Fitting an antibody to a DUF7709 domain-containing protein

This site posed a problem of mixed chemistry. Acidic and basic side chains lay among helices and glycine-containing loops, so a binder had to accommodate both kinds of charge, pair with exposed backbone and cover scattered nonpolar surface.

The target was a DUF7709 domain-containing protein: MESKISTQHNQQLAQINQKIIADGETLPSVMLKDGSSVQTGTVATMLHNINLYNAGQRGTVETELELAIPTLFKVGLFDLFVPDEWLSDGNSGRQFVGRKAKEFLANKVNK

The starting binder was an antibody Fv: VH: QVQLVQSGAEVKKPGASVKVSCKASGYTFTSYALNWVRQAPGQGLEWIGVIVPKNGLTWLDQKFKDRVTITVDKSTSTAYMELSSLRSEDTAVYYCARLVSEENYFDYWGQGTLVTVSS VL: EIVLTQSPATLSLSPGERATLSCRASESLAGTEFNYLNWFQQKPGQPPKLLIHAASELASGVPSRFSGSGSGTDFTLTISSLEPEDFAVYFCQQGFKLPRTFGGGTKVEIK

Here is the predicted structure of the unmutated complex.
């Protein structure tokens, strides 16, 4: 599955990844062998936001989790843990990510 | 059969601490966040904080963060809320409530614990 | 912190009449999947009882004379025909952000 990940998208992810690193630190974007660029630290930020979601935080947390979906596909997270595996437990934040991953796939199929 | 059974009423002096318990039954304790909410006599409802029992993480309203500790004992399916440095304005009924996380609402509440702070 | 403003503060009605209760939020409660606004009923000496979640979804065991509507910032609870047991205080509550906040309540009382 090929996804277009823009410089602006990676900059947005870099901003939200500040939630999990020390002040004054940054996480780089890296170029993959296919020439596309991905923002590092996005899986760790997803895990942080899943905890917030499970505590009952919504709004920005939902948007940030959804923003990460294309990059999570690009780095192969959902090849290792297919979206349906995220739907079957009692972890609501994980279920949210699974639903958004399935929606992402459905949109690509309909095109 | 979901039940949240709270400890009994408490009478405390200013400056003391109180620890309210909330014993859960009828569901998988670690699958739902538990919230604490209070209601002063004749007043509205005020959220105190939440705990996720699976990992013990808590989030507290800033006005309580220095005085409130929320914990769980998974082996007894019991949550605890401890409020320290009590003042007369802390007189309230304290509730625990179970969070249904997907739509983010409280479906079951404890019966309430009256805490009275008087000199 | 999200402020919820309920109106009116008191609603004096007779059994069989229609009650309309308003809740306005200081910011939108619309997430990606739900409007995170809930309604509770409370009688003296009792904990709150859930009536409506996700703005319009009737909670289990709640009579169909209760309904919720609205989105974003403006929400309404309607009781189509008041029964004697419906004379109580009604609160709205937002599930959008931490800290959770409640409206000041509307007391529905016998005229």
């Amino acid at each position: 599955m090929e996804s277009k990940i823009s410089t602006q998208h990676n900059q947005q992810l870099a901003q939200i990844n500040q939630k999990i690193i020390a002040d004054g630190e940054t996480l780089p974007s890296v170029m993959l062998k296919d020439g596309s660029s991905v923002q590092t630290g996005t899986v760790a930020t997803m895990l942080h936001n899943i905890n917030l979601y499970n505590a009952g935080q919504r709004g920005t947390v939902e948007t940030e989790l959804e923003l990460a979906i294309p990059t999570l596909f690009k780095v192969g997270l959902f090849d290792l843990f297919v979206p349906d595996e995220w739907l079957s437990d009692g972890n609501s934040g994980r279920q949210f990510v699974g639903r958004k991953a399935k929606e992402f796939l459905a949109n690509k199929v309909n095109k | 059969q979901v039940q949240l059974v709270q400890s009994g009423a408490e009478v405390k002096k200013p400056g003391a601490s109180v620890k309210v318990s909330c014993k859960a039954s009828g569901y998988t304790f670690t699958s739902y966040a538990l919230n604490w909410v209070r209601q002063a006599p004749g007043q509205g409802l005020e959220w105190i904080g939440v705990i996720v029992p699976k990992n013990g993480l808590t989030w507290l309203d800033q006005k309580f963060k220095d005085r409130v500790t929320i914990t769980v004992d998974k082996s007894t399916s019991t949550a605890y809320m401890e409020l320290s440095s009590l003042r007369s304005e802390d007189t309230a009924v304290y509730y625990c409530a179970r969070l249904v996380s997907e739509e983010n609402y409280f479906d079951y509440w404890g019966q309430g614990t009256l805490v009275t702070v008087s000199s | 912190e999200i402020v919820l403003t309920q109106s009116p503060a008191t609603l004096s009605l007779s059994p069989g009449e229609r009650a309309t209760l308003s809740c306005r939020a200081s910011e939108s409660l619309a997430g990606t999947e739900f409007n995170y606004l809930n309604w509770f009923q409370q009688k003296p000496g009792q904990p709150p009882k859930l009536l409506i979640h996700a703005a319009s979804e009737l909670a289990s065991g709640v009579p169909s004379r209760f309904s919720g509507s609205g989105s974003g910032t403006d929400f309404t609870l309607t009781i189509s025909s008041l029964e004697p047991e419906d004379f109580a205080v009604y609160f709205c509550q937002q599930g959008f952000k931490l800290p959770r906040t409640f409206g000041g309540g509307t007391k529905v009382e016998i005229k």

All structures and binding outcomes here were computed, with no affinity measurements behind them. H: and L: mark the antibody's heavy and light chains, and unprefixed residues belong to the target. Numbering runs sequentially along each chain rather than following an antibody scheme. Each mutant was compared with the working design, the best found up to that point.

1. L:T32I changed a CDR-L1 threonine that packed against Glu62 and hydrogen-bonded to it through both backbone and side chain. Carrying it, the modelled complex appeared about as stable as the working design, which was retained. Isoleucine kept the backbone bond and packed against Glu62 and Glu66, suggesting that the hydroxyl was dispensable.

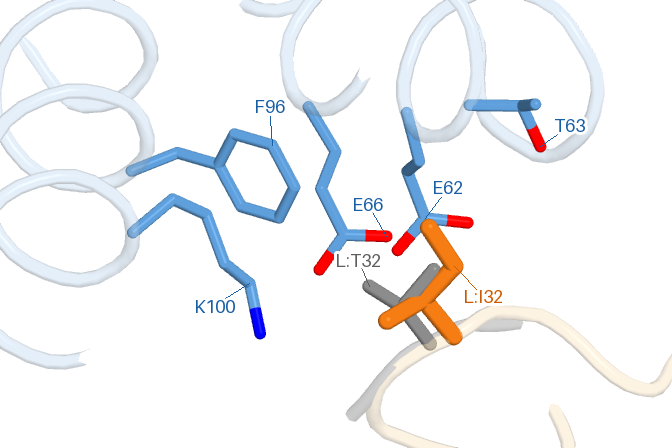
L:T32I near target Glu62 and Glu66, with the old side chain gray, the new one orange and target residues blue. Only one of the repeated predictions is pictured each time, with dashes for its possible hydrogen bonds; the text goes by what most predictions agree on, which may be fewer bonds.

2. H:N104F replaced a CDR-H3 asparagine that hydrogen-bonded to the Gly56 backbone and lay against Gly56 and Arg58. Owing to this change, the predicted complex weakened sharply, and the mutant was dropped. No reliable binding arrangement emerged. The ring was probably too large for a position so close to the target's backbone.

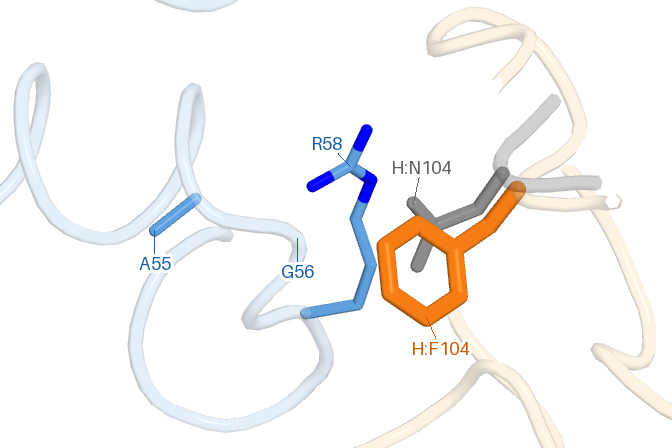
H:N104F beside target Ala55, Gly56 and Arg58.

3. L:Y36K altered a CDR-L1 tyrosine that packed against and hydrogen-bonded to both Arg58 and Glu62. Placed in the working design, it shifted predicted binding very unfavorably and was discarded. The antibody could not be positioned with confidence. Lysine might have paired with Glu62, but its positive charge plausibly conflicted with Arg58.

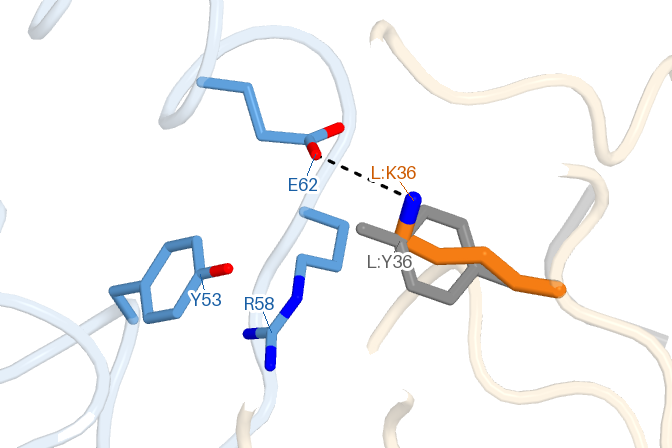
L:Y36K with target Tyr53, Arg58 and Glu62.

4. H:N104Y put tyrosine in place of the asparagine touching Gly56 and Arg58. With it, the modelled complex appeared far less stable than the working design, which stayed unchanged. Again there was no dependable structure. Adding a hydroxyl had not rescued the ring, consistent with a shortage of room.

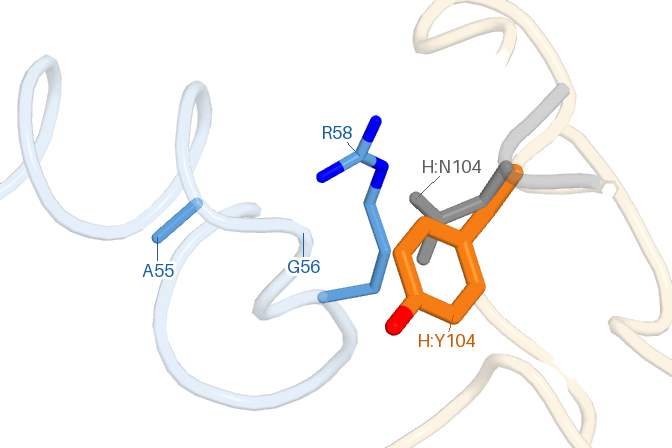
H:N104Y next to target Gly56 and Arg58.

5. H:S101T added a methyl group to a CDR-H3 serine whose backbone bonded to Arg58 and whose hydroxyl reached Arg58 and Ser92. The predicted complex held together much as before, and the change was not kept. Threonine preserved the backbone and Ser92 bonds but exchanged the side-chain bond to Arg58 for packing on Asn54, apparently an even trade.

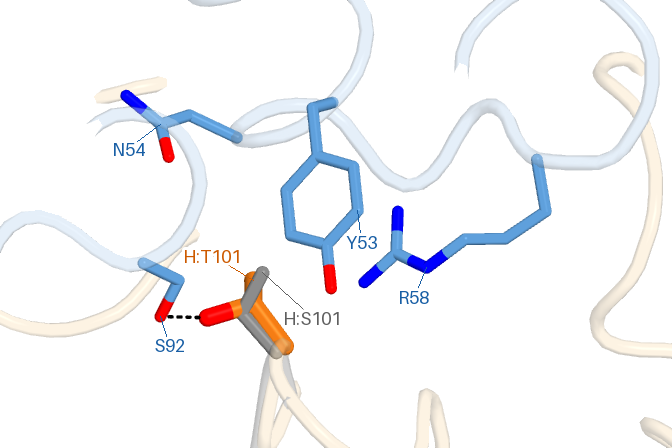
H:S101T among target Asn54, Arg58 and Ser92.

6. H:S101G removed that serine's side chain, the partner of Arg58 and Ser92. In the working design, it shifted predicted binding favorably and was carried forward. Glycine kept only the backbone bond to Arg58, and L:Tyr36 stopped packing on Glu62. These losses did not explain the gain; perhaps glycine let the loop adopt a less strained shape.

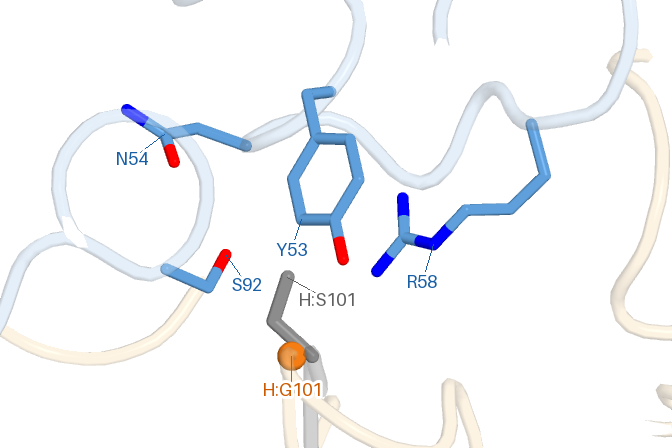
H:S101G near target Arg58 and Ser92.

7. L:T32N substituted an amide for the threonine bonded to Glu62. Carrying it, the complex was predicted to be about as stable as the working design, so threonine stayed. Asparagine kept the backbone bond, packed on Glu62 and Phe96, and hydrogen-bonded to Glu66 and Lys100. The new bonds may merely have replaced bonds to water.

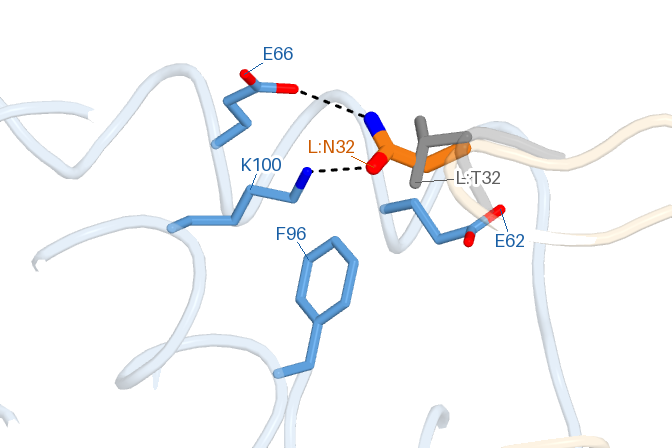
L:T32N with target Glu62, Glu66, Phe96 and Lys100.

8. L:T32W placed tryptophan where threonine had rested against Glu62. As a result, the modelled complex weakened, and the mutant was set aside. The backbone bond survived, and the residue packed on Glu62, Thr63, Glu66 and Phe96. Since the smaller isoleucine and asparagine were tolerated, the large ring may have crowded the helix or screened its glutamates from water.

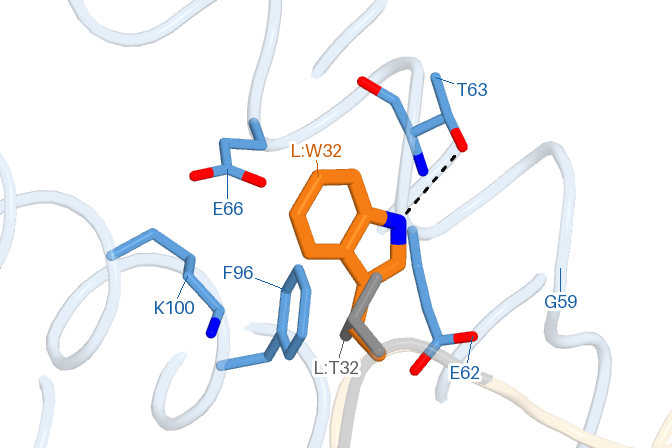
L:T32W against target Glu62, Thr63, Glu66 and Phe96.

9. L:G31Y gave a side chain to a CDR-L1 glycine that only grazed Glu62. Introduced into the working design, it left predicted binding roughly where it was and was not adopted. Tyrosine covered Gly59, Glu62, Thr63 and Glu66 and hydrogen-bonded to Glu66, while L:Tyr36 regained its packing on Glu62. However, L:Thr32 lost its hold on Glu62, which probably offset the gains.

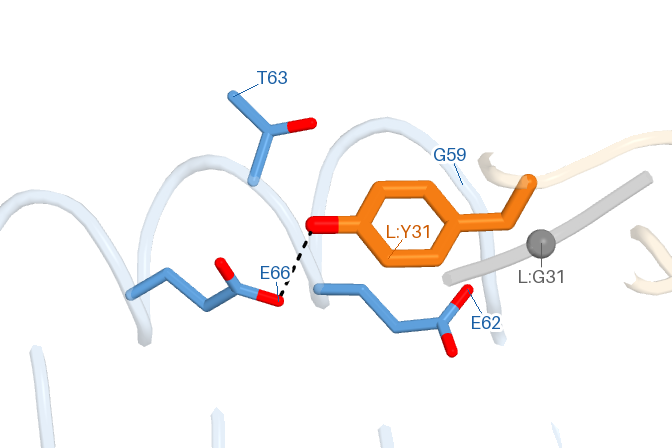
L:G31Y alongside target Gly59, Glu62, Thr63 and Glu66.

10. H:G101R replaced the glycine whose backbone bonded to Arg58. With arginine there, the computed complex appeared far less stable than the working design, and glycine remained. No trustworthy pose was found. A position that had accepted only small residues likely could not house a long, positive side chain beside Arg58.

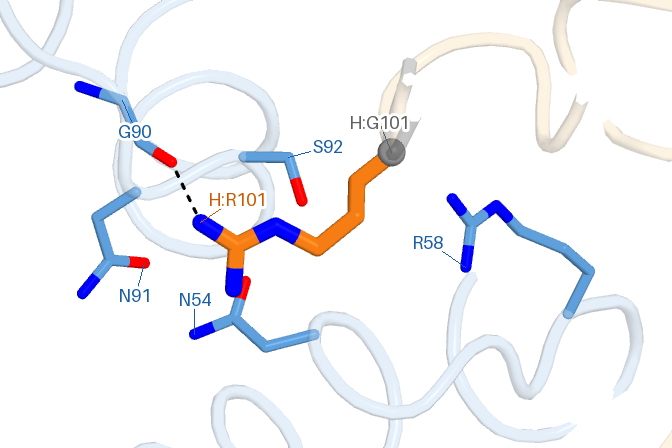
H:G101R near target Asn54, Arg58 and Ser92.

11. L:K97R exchanged one basic residue for another at a CDR-L3 position that brushed Gln57. After this change, the predicted complex stayed essentially as it was, and lysine was retained. Arginine made equally faint contact, suggesting that this side chain mattered little, although L:Tyr36 packed on Glu62 again.

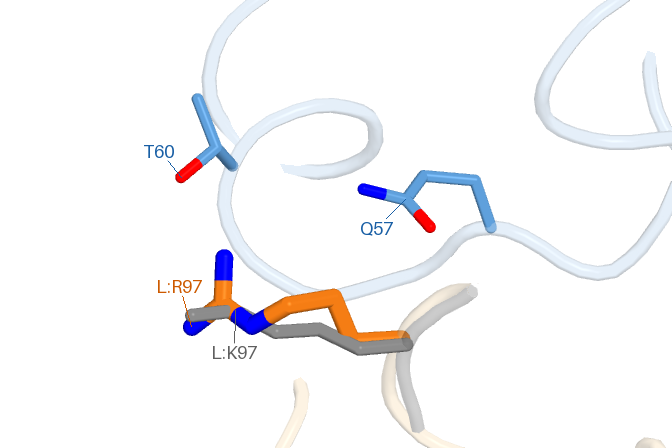
L:K97R near target Gln57 and Thr60.

12. H:N104E introduced an acid in place of the asparagine, which now hydrogen-bonded to Arg58 as well as the Gly56 backbone. In the working design, it shifted predicted binding strongly for the worse and was rejected. No credible arrangement remained to inspect. Despite the nearby arginine, glutamate was perhaps too long, and its charge would suit a backbone carbonyl poorly.

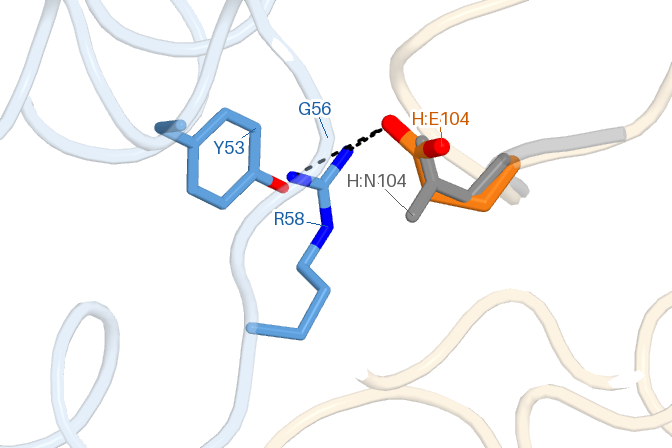
H:N104E with target Tyr53, Gly56 and Arg58.

13. H:E102L removed the charge from a CDR-H3 glutamate that had initially paired with Arg99 but now only skimmed Tyr53, Arg58 and Ser92. Carrying leucine, the modelled complex appeared about as stable as the working design, so glutamate stayed. Leucine lightly touched those residues plus Gln95 and Arg99, and L:Tyr36 packed on Glu62. Neither side chain seemed firmly engaged at this stage.

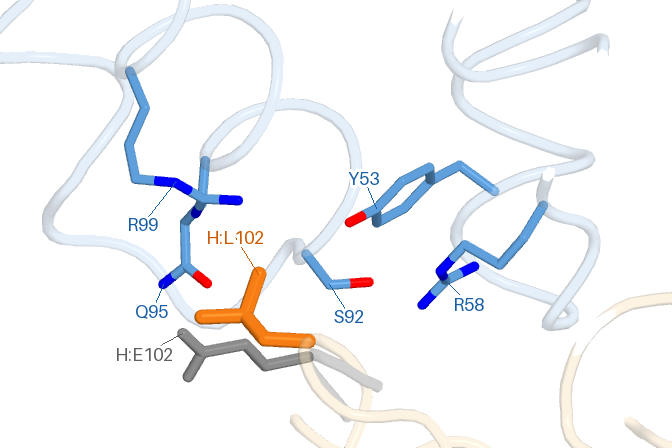
H:E102L among target Tyr53, Arg58, Ser92, Gln95 and Arg99.

14. H:V52L lengthened a CDR-H2 valine that packed on Asn54 and Ala55. Owing to this change, the predicted complex strengthened, and the mutant became the working design. Leucine kept those contacts and also reached Asn51. Its extra carbon probably filled space against the helix without burying a new polar group.

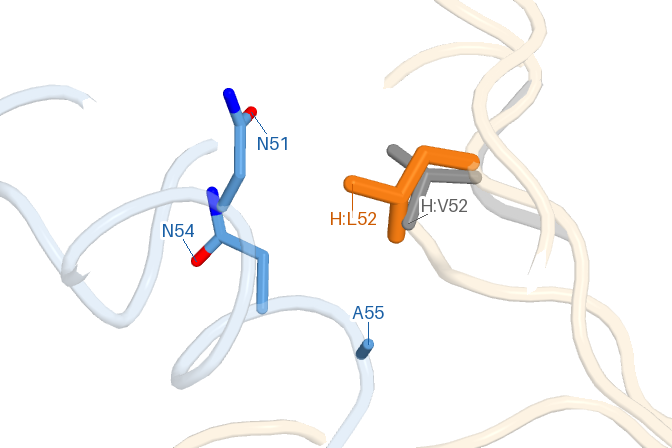
H:V52L against target Asn51, Asn54 and Ala55.

15. H:N104S shortened the asparagine that bonded to Gly56 and packed on Gly56 and Arg58. Placed in the working design, it left predicted binding about level and was not taken forward. Serine made only glancing contact with those residues, while L:Tyr36 regained packing on Glu62. The Gly56 bond thus looked expendable, and size or charge better explained the phenylalanine, tyrosine and glutamate results.

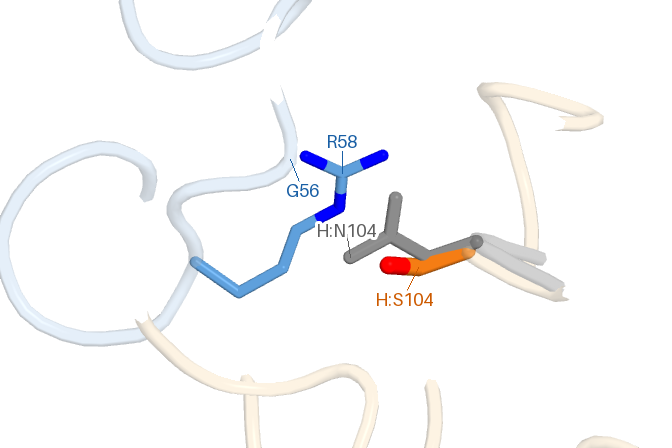
H:N104S beside target Gly56 and Arg58.

16. L:Y36N replaced the tyrosine that packed on Arg58 and hydrogen-bonded to Arg58 and Glu62. With it, the complex was predicted to be about as stable as the working design, which kept tyrosine. Asparagine only packed on Arg58; H:Asn104 also lost hold of Gly56, and L:Leu98 lost its backbone bond to Gln57. The contacts did not explain this tolerance, but it suggested that lysine's charge had mattered more than losing the ring.

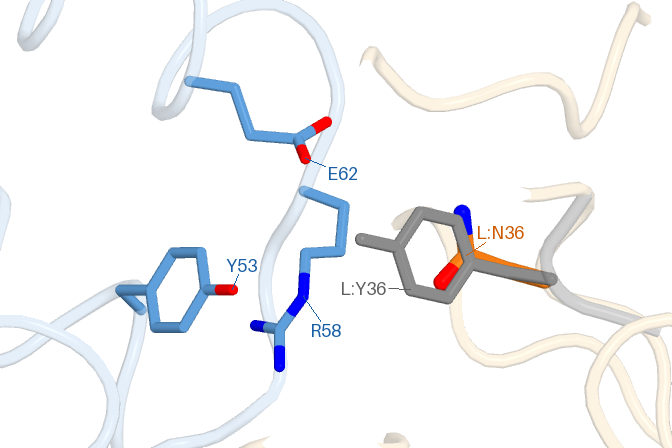
L:Y36N near target Arg58 and Glu62.

17. H:L99P put proline at a CDR-H3 position where leucine had lightly touched Asn54, Ala55 and Gly56. Through this change, the modelled complex strengthened, and proline was kept. It made no lasting target contact itself. Instead, H:Glu102 gained a backbone bond to Arg58, H:Ser31 traded packing on Gly90 for a backbone-to-backbone bond with Asn91, and H:Tyr32 settled against Gly90. H:Asn104 stopped packing on Gly56, and L:Glu33 no longer sat near the like-charged Glu62. Proline may have constrained the loop in a shape that seated its neighbours better.

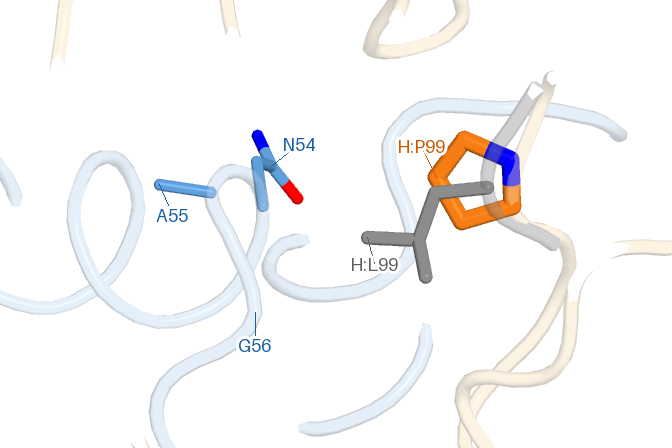
H:L99P with target Asn54, Ala55 and Gly56.

The best design combined H:S101G, H:V52L and H:L99P, and was predicted to bind far better than the start, with a confidently modelled interface: VH: QVQLVQSGAEVKKPGASVKVSCKASGYTFTSYALNWVRQAPGQGLEWIGVILPKNGLTWLDQKFKDRVTITVDKSTSTAYMELSSLRSEDTAVYYCARPVGEENYFDYWGQGTLVTVSS VL: EIVLTQSPATLSLSPGERATLSCRASESLAGTEFNYLNWFQQKPGQPPKLLIHAASELASGVPSRFSGSGSGTDFTLTISSLEPEDFAVYFCQQGFKLPRTFGGGTKVEIK

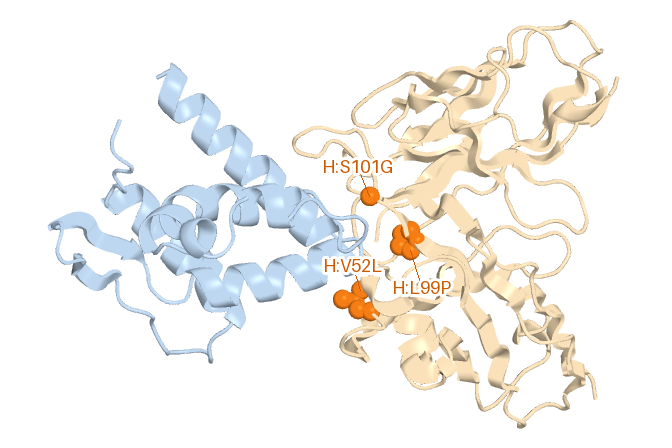
The whole final complex, with the target pale blue, the binder pale orange and side chains that differ from the start as orange spheres.

The predictions favored a binder that gripped the target's Gly56–Gly59 loop largely through backbone bonds: H:Gly101, H:Glu102 and L:Phe96 held Arg58, and L:Leu98 held Gln57. On the Asn51–Ala55 helix they favored leucine at H:52, alongside the nonpolar H:Val50, H:Leu57 and H:Trp59. H:Ser31 and H:Tyr32 engaged Asn91 and Gly90, and L:Thr32 and L:Tyr36 held Glu62. H:Glu102 and L:Glu33 formed salt bridges with Arg99, the latter also with Lys100, though glutamate was never shown to be necessary at either position.

For side chains, the predictions preferred proline at H:99, glycine at H:101, a small neutral residue at H:104, a neutral one at L:36 and modest size at L:32. They weighed against positive charge beside Arg58 at H:101 or L:36, rings or glutamate at H:104, and tryptophan at L:32. Extra contacts along the Glu62–Glu66 helix brought no predicted gain, whereas the favored changes appeared to refine CDR-H3's shape and CDR-H2's nonpolar fit.